# Substitutions in a minibinder against a DUF1795 protein

A loop tryptophan, next to a proline, marks the binding site on this target, a DUF1795 domain-containing protein from Streptosporangiales. The site also includes two strand arginines and a glutamate-rich helix. Every structure and binding effect described here is computed, not measured.

Target sequence: MQWQRIEKPDFGYAVHVPQSWDERPPNLKNSPWETARFGDPTDRRHTVIVFRARTLPGWTAAEVAEEVQTSLRAAGFDDFRITDAQVSGRTGARLDCAKYDTGRVWAVRHYFVVHDDVRFTLGCGSFIPEEDDPLFAAMAERFEILNPV

Starting binder: NNDDENGKFLQAALNYEYAQAVIGMTSFVLERDGDPQRDAIIAELEAFRDAGDLEGLMRYMRSLVPARPKLQAIIDVIEANQREVYAVYTGR

A model of the two together, with the target as the first chain:
């Protein structure tokens, strides 16, 4: 797998995505917290959206995941599970869920990390999670938090 | 001065999502505190969200702070997020 590194210094992060993937603009109608979207231009089976937002002081990645789970449950997602996960070489959280639509299952893996009361989320989704879950985990490990001077 | 219908639609969608974030954070905080008024407070916030009235929602949140000082942090976080999103996307 060859990677490309994409910096977003205004949001305080860098992300590694497959060399063959394109960046797309954020969809602010979906969420004001979107900063960029990434995906294979020839295959729409998966996507990664990076979210950045300030969170309540002292919240952990697990607490952020619990709050997001409540919102996604209201939005019709199901099959929730929250686990510890490594993100940027730190202990973060992963929220698993799924949405069922017209005989298809959209599998979601949200990876959260919190640094200085800022939550970063790799919003990963796939129709074929058994193939894409290792990719998403690798992206979470390679995610970088860019500290200001 | 132009009234841009597309700009109004985008702003309305952003306001709805900010209201959703306030509702989610408030619901979580009040649940952890065991607040007996949680359901009534959430219903009021949802009414403001559904009316498209983020300004009214934020005024209602401020009215709750004297009895529920933890809610000030939610107000502060949302306002900070709004400012930071605006600054990045205007390039200014």

The binder uses two helices. Helix 1 lays L14, E17 and Y18 against target P32, with Y18 also meeting the tryptophan, W33. Helix 4 sets N81 against W33 and pairs E84 with target R52 and R54. Each candidate is made from and compared with the reference, the best design so far, which is initially the starting binder.

Candidate 1. Y89→W, on helix 4, is predicted to impair binding. The tyrosine rests against target F11, P26 and L28 and hydrogen-bonds to the E34 backbone. Tryptophan is larger and lacks the hydroxyl, but the model cannot place this candidate reliably, so its contacts are unknown.

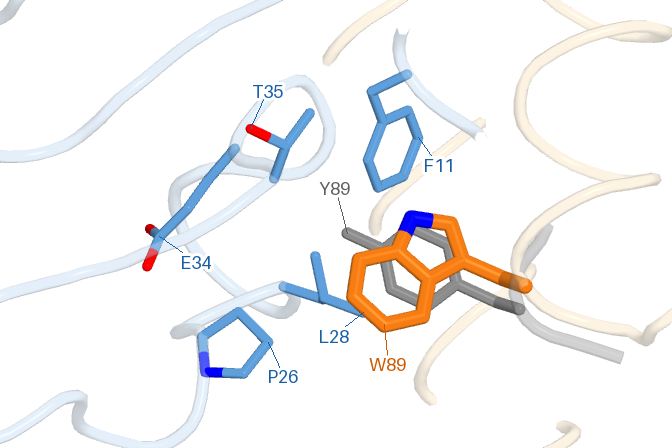
Y89→W beside target F11, P26, L28 and E34, with the old side chain gray, the new one orange and target residues blue. These views use one predicted model apiece and draw its polar contacts as dashes; a bond that most other predictions lack is treated as absent in the text.

Candidate 2. R32→K, on helix 1, leaves predicted binding about the same. Arginine forms a salt bridge with target E63, which the shorter lysine only grazes. That bridge seems to contribute little here.

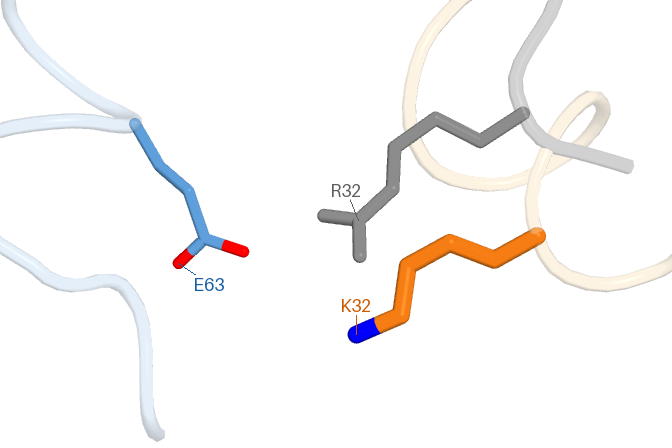
R32→K beside target E63.

Candidate 3. With L14→V, on helix 1, predicted binding hardly changes. The smaller valine still meets target P32, and binder A21 gains contact with target W33. The starting binder remains the reference.

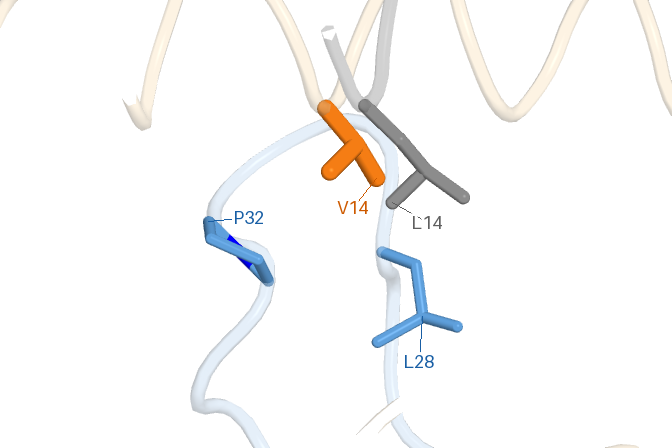
L14→V near target L28 and P32.

Candidate 4. Together, L14→F and Y89→Q are predicted to improve binding. Phenylalanine keeps the contact with target P32. Glutamine gives up target P26 but retains F11, L28 and the hydrogen bond to the E34 backbone. The binder shifts, and its A21 meets target W33. Neither substitution can be credited alone, and both enter the reference.

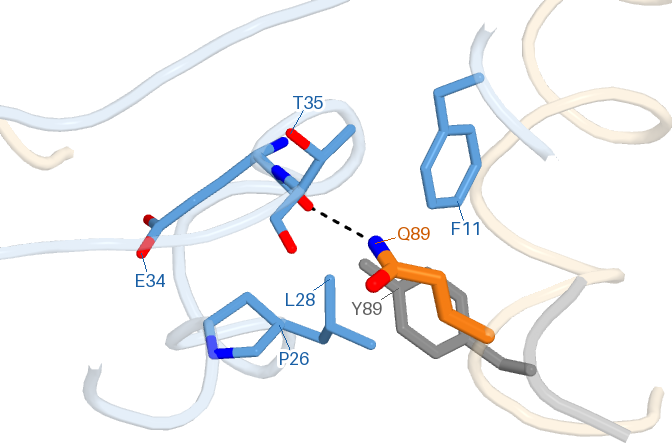
Y89→Q among target F11, P26, L28 and E34.

Candidate 5. A13→M, on helix 1, has no clear effect on predicted binding. Methionine lies against target K29, which alanine scarcely reaches. The extra contact brings no evident benefit, and alanine stays.

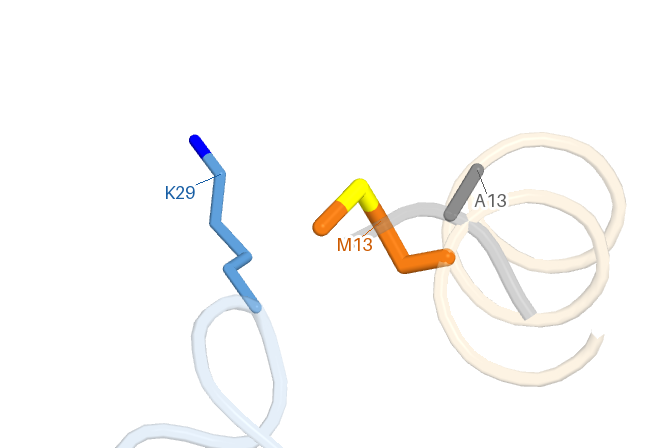
A13→M beside target K29, with the old binder overlaid on the new pose.

Candidate 6. Predicted binding holds roughly steady with L10→S, on helix 1. Leucine touches target I49 and W106 in the reference model, whereas the small, polar serine finds no lasting partner. The binder moves, separating its A21 from target W33 and its M25 from target E67. The contacts do not explain why these losses cost so little. Leucine is retained.

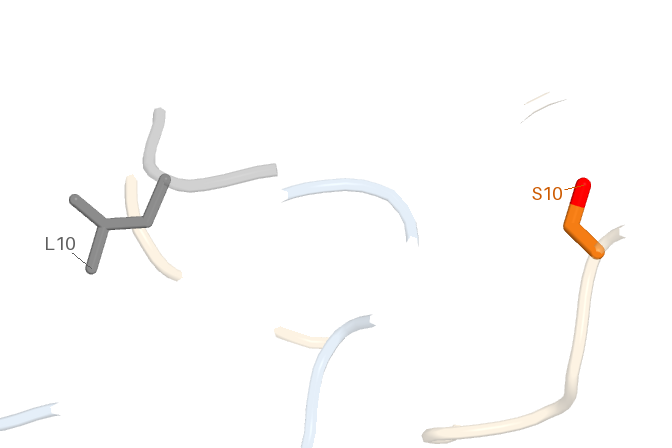
L10→S, with the old binder overlaid on the new pose and no target residue near enough to draw.

Candidate 7. Combining R32→K with N81→Q is predicted to impair binding severely. Lysine loses the salt bridge to target E63. On helix 4, glutamine keeps target W33, A53 and the hydrogen bond to the R54 backbone, but no longer nestles against R54. The binder shifts, and its Q89 loses the bond to target E34. Since R32→K alone makes little difference in the starting binder, glutamine's extra length is the likelier cause, though it is not tested separately.

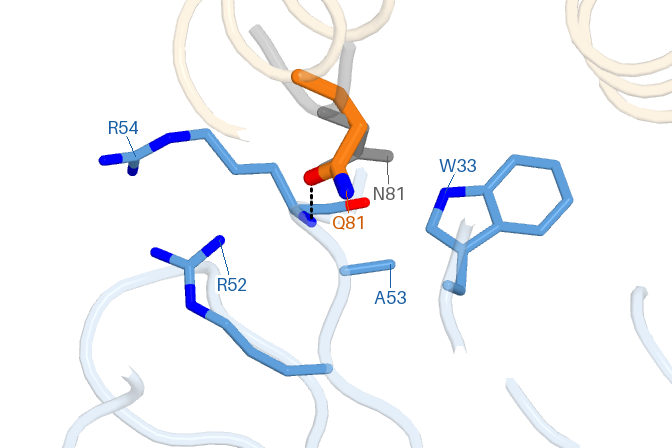
N81→Q among target W33, R52, A53 and R54.

Candidate 8. E84→M, on helix 4, is predicted to impair binding greatly. Glutamate forms salt bridges with both target R52 and R54, which neutral methionine cannot do. Lost charge pairing is a plausible cause, although this candidate yields no dependable structure.

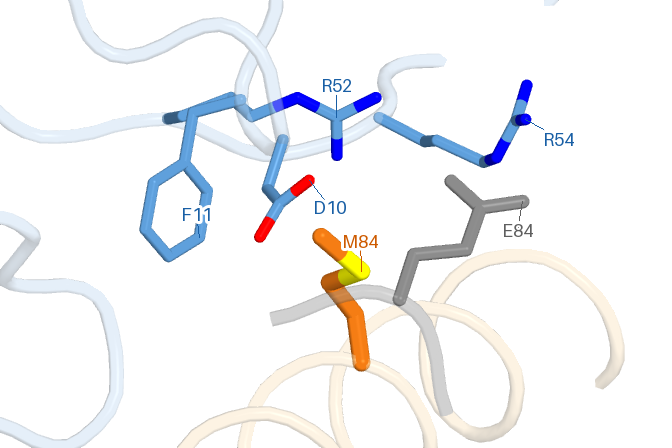
E84→M near target R52 and R54.

Candidate 9. On helix 1, Y18→R is predicted to impair binding. Tyrosine leans on target W33, while arginine makes no persistent contact. The binder repositions, and its A21 also leaves W33. A flexible, charged side chain appears to cover this tryptophan less well than an aromatic ring.

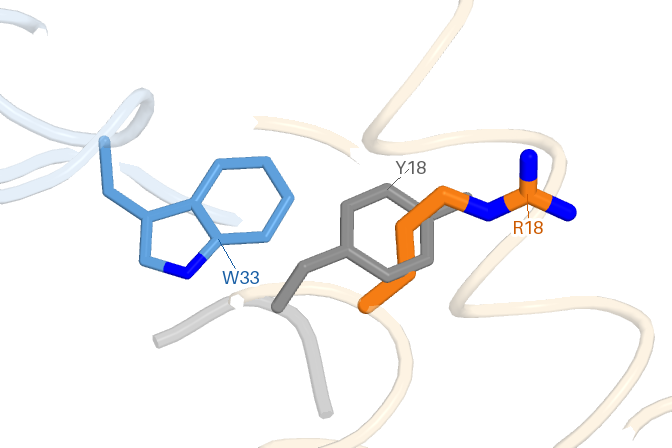
Y18→R beside target W33.

Candidate 10. The helix 1 pair Y18→L and G24→N impairs predicted binding. Leucine still touches target W33. Asparagine settles against target E67 and T70, which glycine only skims, and hydrogen-bonds to S71. However, the binder shifts and its Q89 loses the bond to target E34. Either substitution could be responsible, and neither is kept.

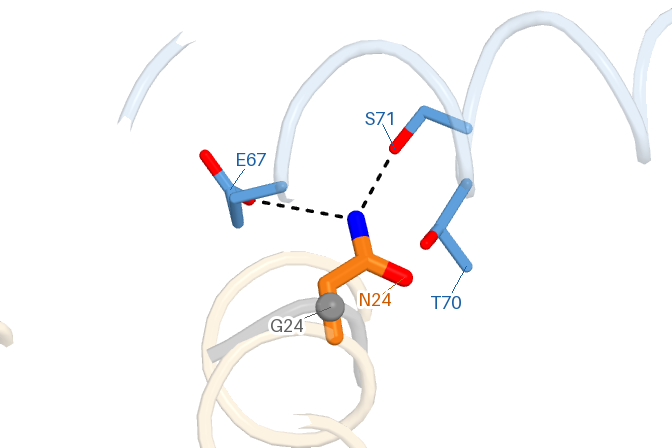
G24→N near target E67, T70 and S71.

Candidate 11. E17→H, on helix 1, is predicted to improve binding. Glutamate contacts only target P32. With the binder repositioned, histidine lies along target N30, S31 and P32 and hydrogen-bonds to the N30 backbone. A compact polar ring probably suits this loop because it offers both a flat surface and a bonding partner. H17 joins the reference.

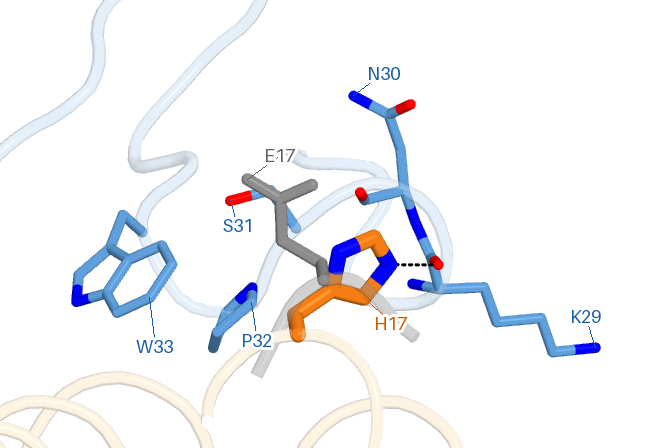
E17→H beside target N30, S31 and P32.

Candidate 12. The substitution Q20→Y, on helix 1, is predicted to impair binding. Glutamine brushes target T70, S71 and A74, while tyrosine presses on S71 and A74 and bonds to S71 through its own backbone. The binder shifts: its F9 trades target K29 for W106, its V77 gains target R54, and its L10 and F14 both leave target L28. The local gain may come at the expense of the loop contacts.

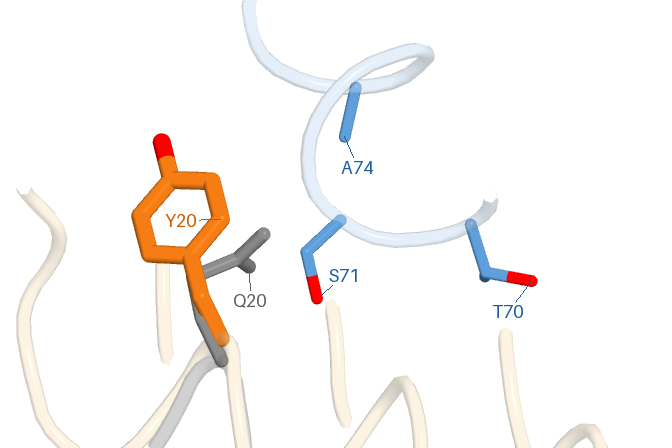
Q20→Y near target T70, S71 and A74.

Candidate 13. F28→W, on helix 1, impairs predicted binding. Both rings meet target W59, E63 and E66, so the contacts offer no explanation. The larger ring may simply fit less comfortably.

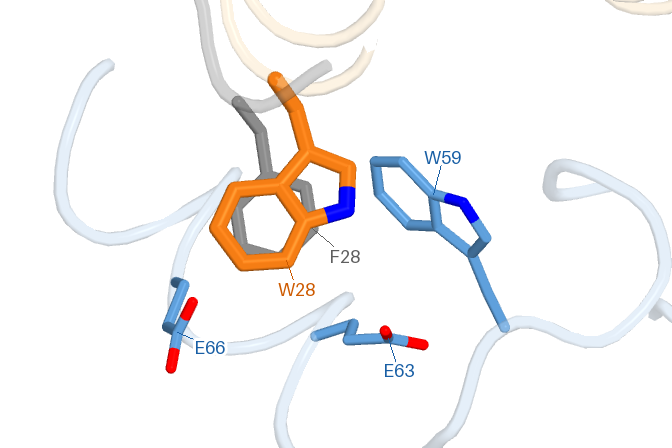
F28→W beside target W59, E63 and E66.

Candidate 14. On helix 4, Q89→I is predicted to improve binding. Isoleucine keeps the contact with target L28 but gives up glutamine's hydrogen bond to the E34 backbone. A compact hydrophobic group against that leucine seems worth more than the bond, perhaps because a polar group must shed water to form it. I89 is carried forward.

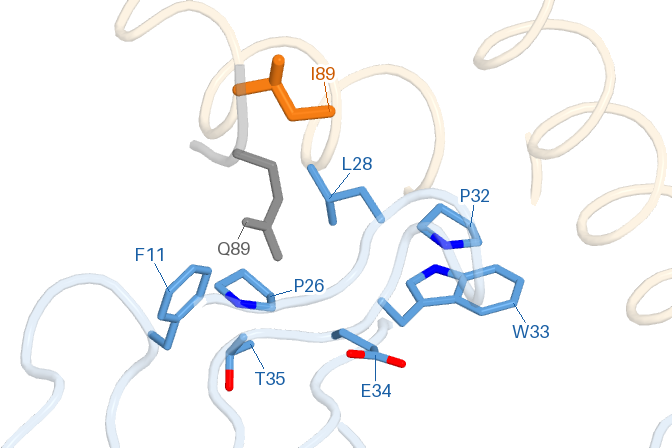
Q89→I among target F11, P26, L28 and E34.

Candidate 15. I89→W is predicted to impair binding sharply. Tryptophan reaches target F11 and P26 as well as L28, but binder Q20 loses target S71 and binder V85 loses target P32. Together with candidate 1, this suggests that tryptophan is too bulky here to leave the rest of the interface undisturbed.

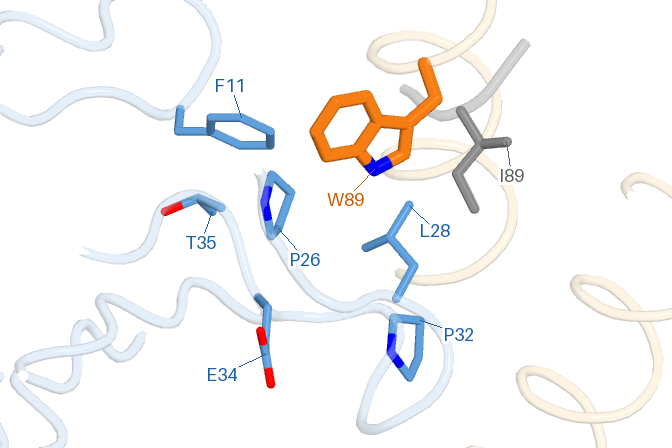
I89→W among target F11, P26, L28 and P32.

Candidate 16. Predicted binding improves with F28→V, on helix 1. Valine keeps target W59 and E66 and releases E63. Binder R32 now lies against E63 and adds a salt bridge to E66, while binder A21 gains target W33 and binder H17 loses target S31. The smaller side chain may make room for the arginine, consistent with tryptophan's poorer showing here. V28 enters the reference.

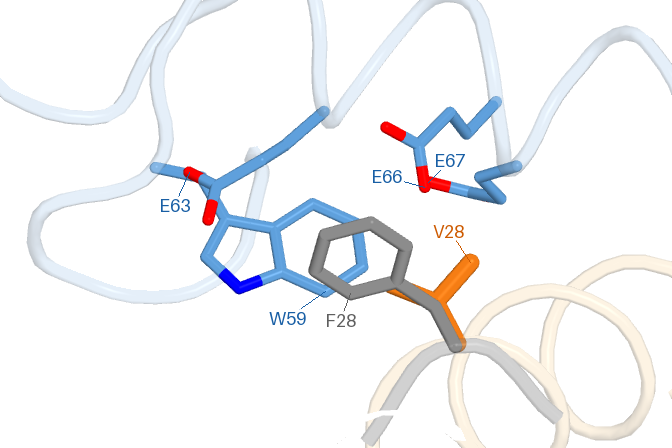
F28→V near target W59, E63, E66 and E67.

Candidate 17. F14→L, restoring the starting residue on helix 1, leaves predicted binding essentially unchanged. Leucine keeps target P32 but loses L28. Binder A13 gains contact with target K29 and binder H17 bonds to its backbone, while binder N81 loses a hydrogen bond to target W33. These changes may offset one another, and the reference keeps F14.

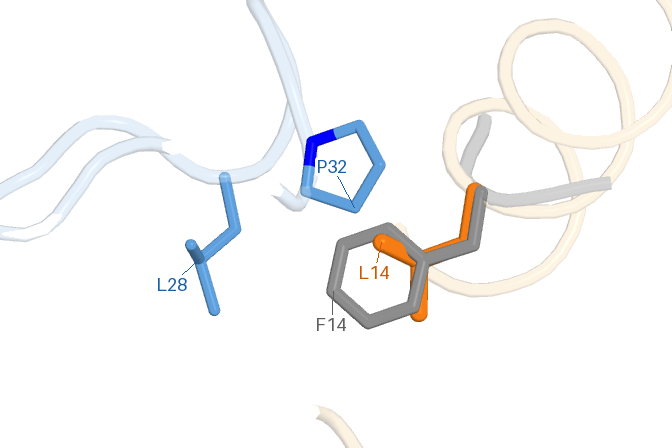
F14→L beside target L28 and P32.

The best design overall is candidate 16, which carries L14→F, E17→H, F28→V and Y89→I. It is predicted to bind far better than the starting binder, and its interface is modelled with confidence.

Final binder: NNDDENGKFLQAAFNYHYAQAVIGMTSVVLERDGDPQRDAIIAELEAFRDAGDLEGLMRYMRSLVPARPKLQAIIDVIEANQREVYAVITGR

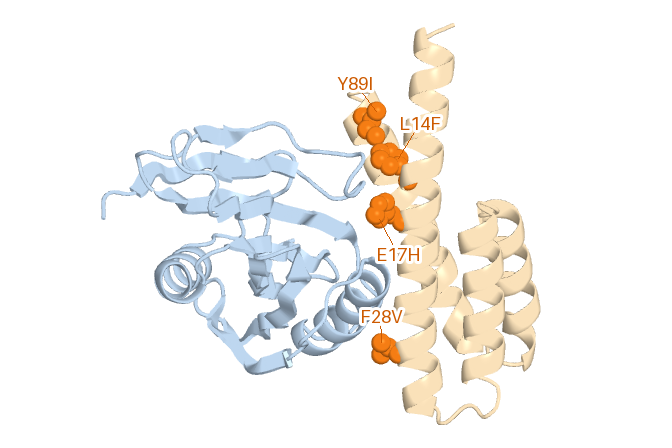
The final complex, with the target pale blue, the binder pale orange and side chains that differ from the start as orange spheres.

The predictions favor a binder that covers the target loop from L28 to W33 while pairing charges with the strand arginines. On helix 4, that means glutamate at 84 facing target R52 and R54, probably asparagine at 81 to bond with target W33 and the R54 backbone, and a compact hydrophobic residue such as isoleucine at 89. On helix 1, they favor histidine at 17 along the loop, tyrosine at 18 against target W33, and a small hydrophobic residue at 28, near where binder R32 meets the target's glutamates. Position 14 accepts several hydrophobic side chains, and positions 10, 13 and 32 tolerate the single substitutions tried.

The predictions argue against removing the charge at binder position 84, placing arginine at 18 or tyrosine at 20, and using tryptophan at 28 or 89. A larger side chain can add contacts locally while others are lost elsewhere, so each substitution is best judged across the whole interface.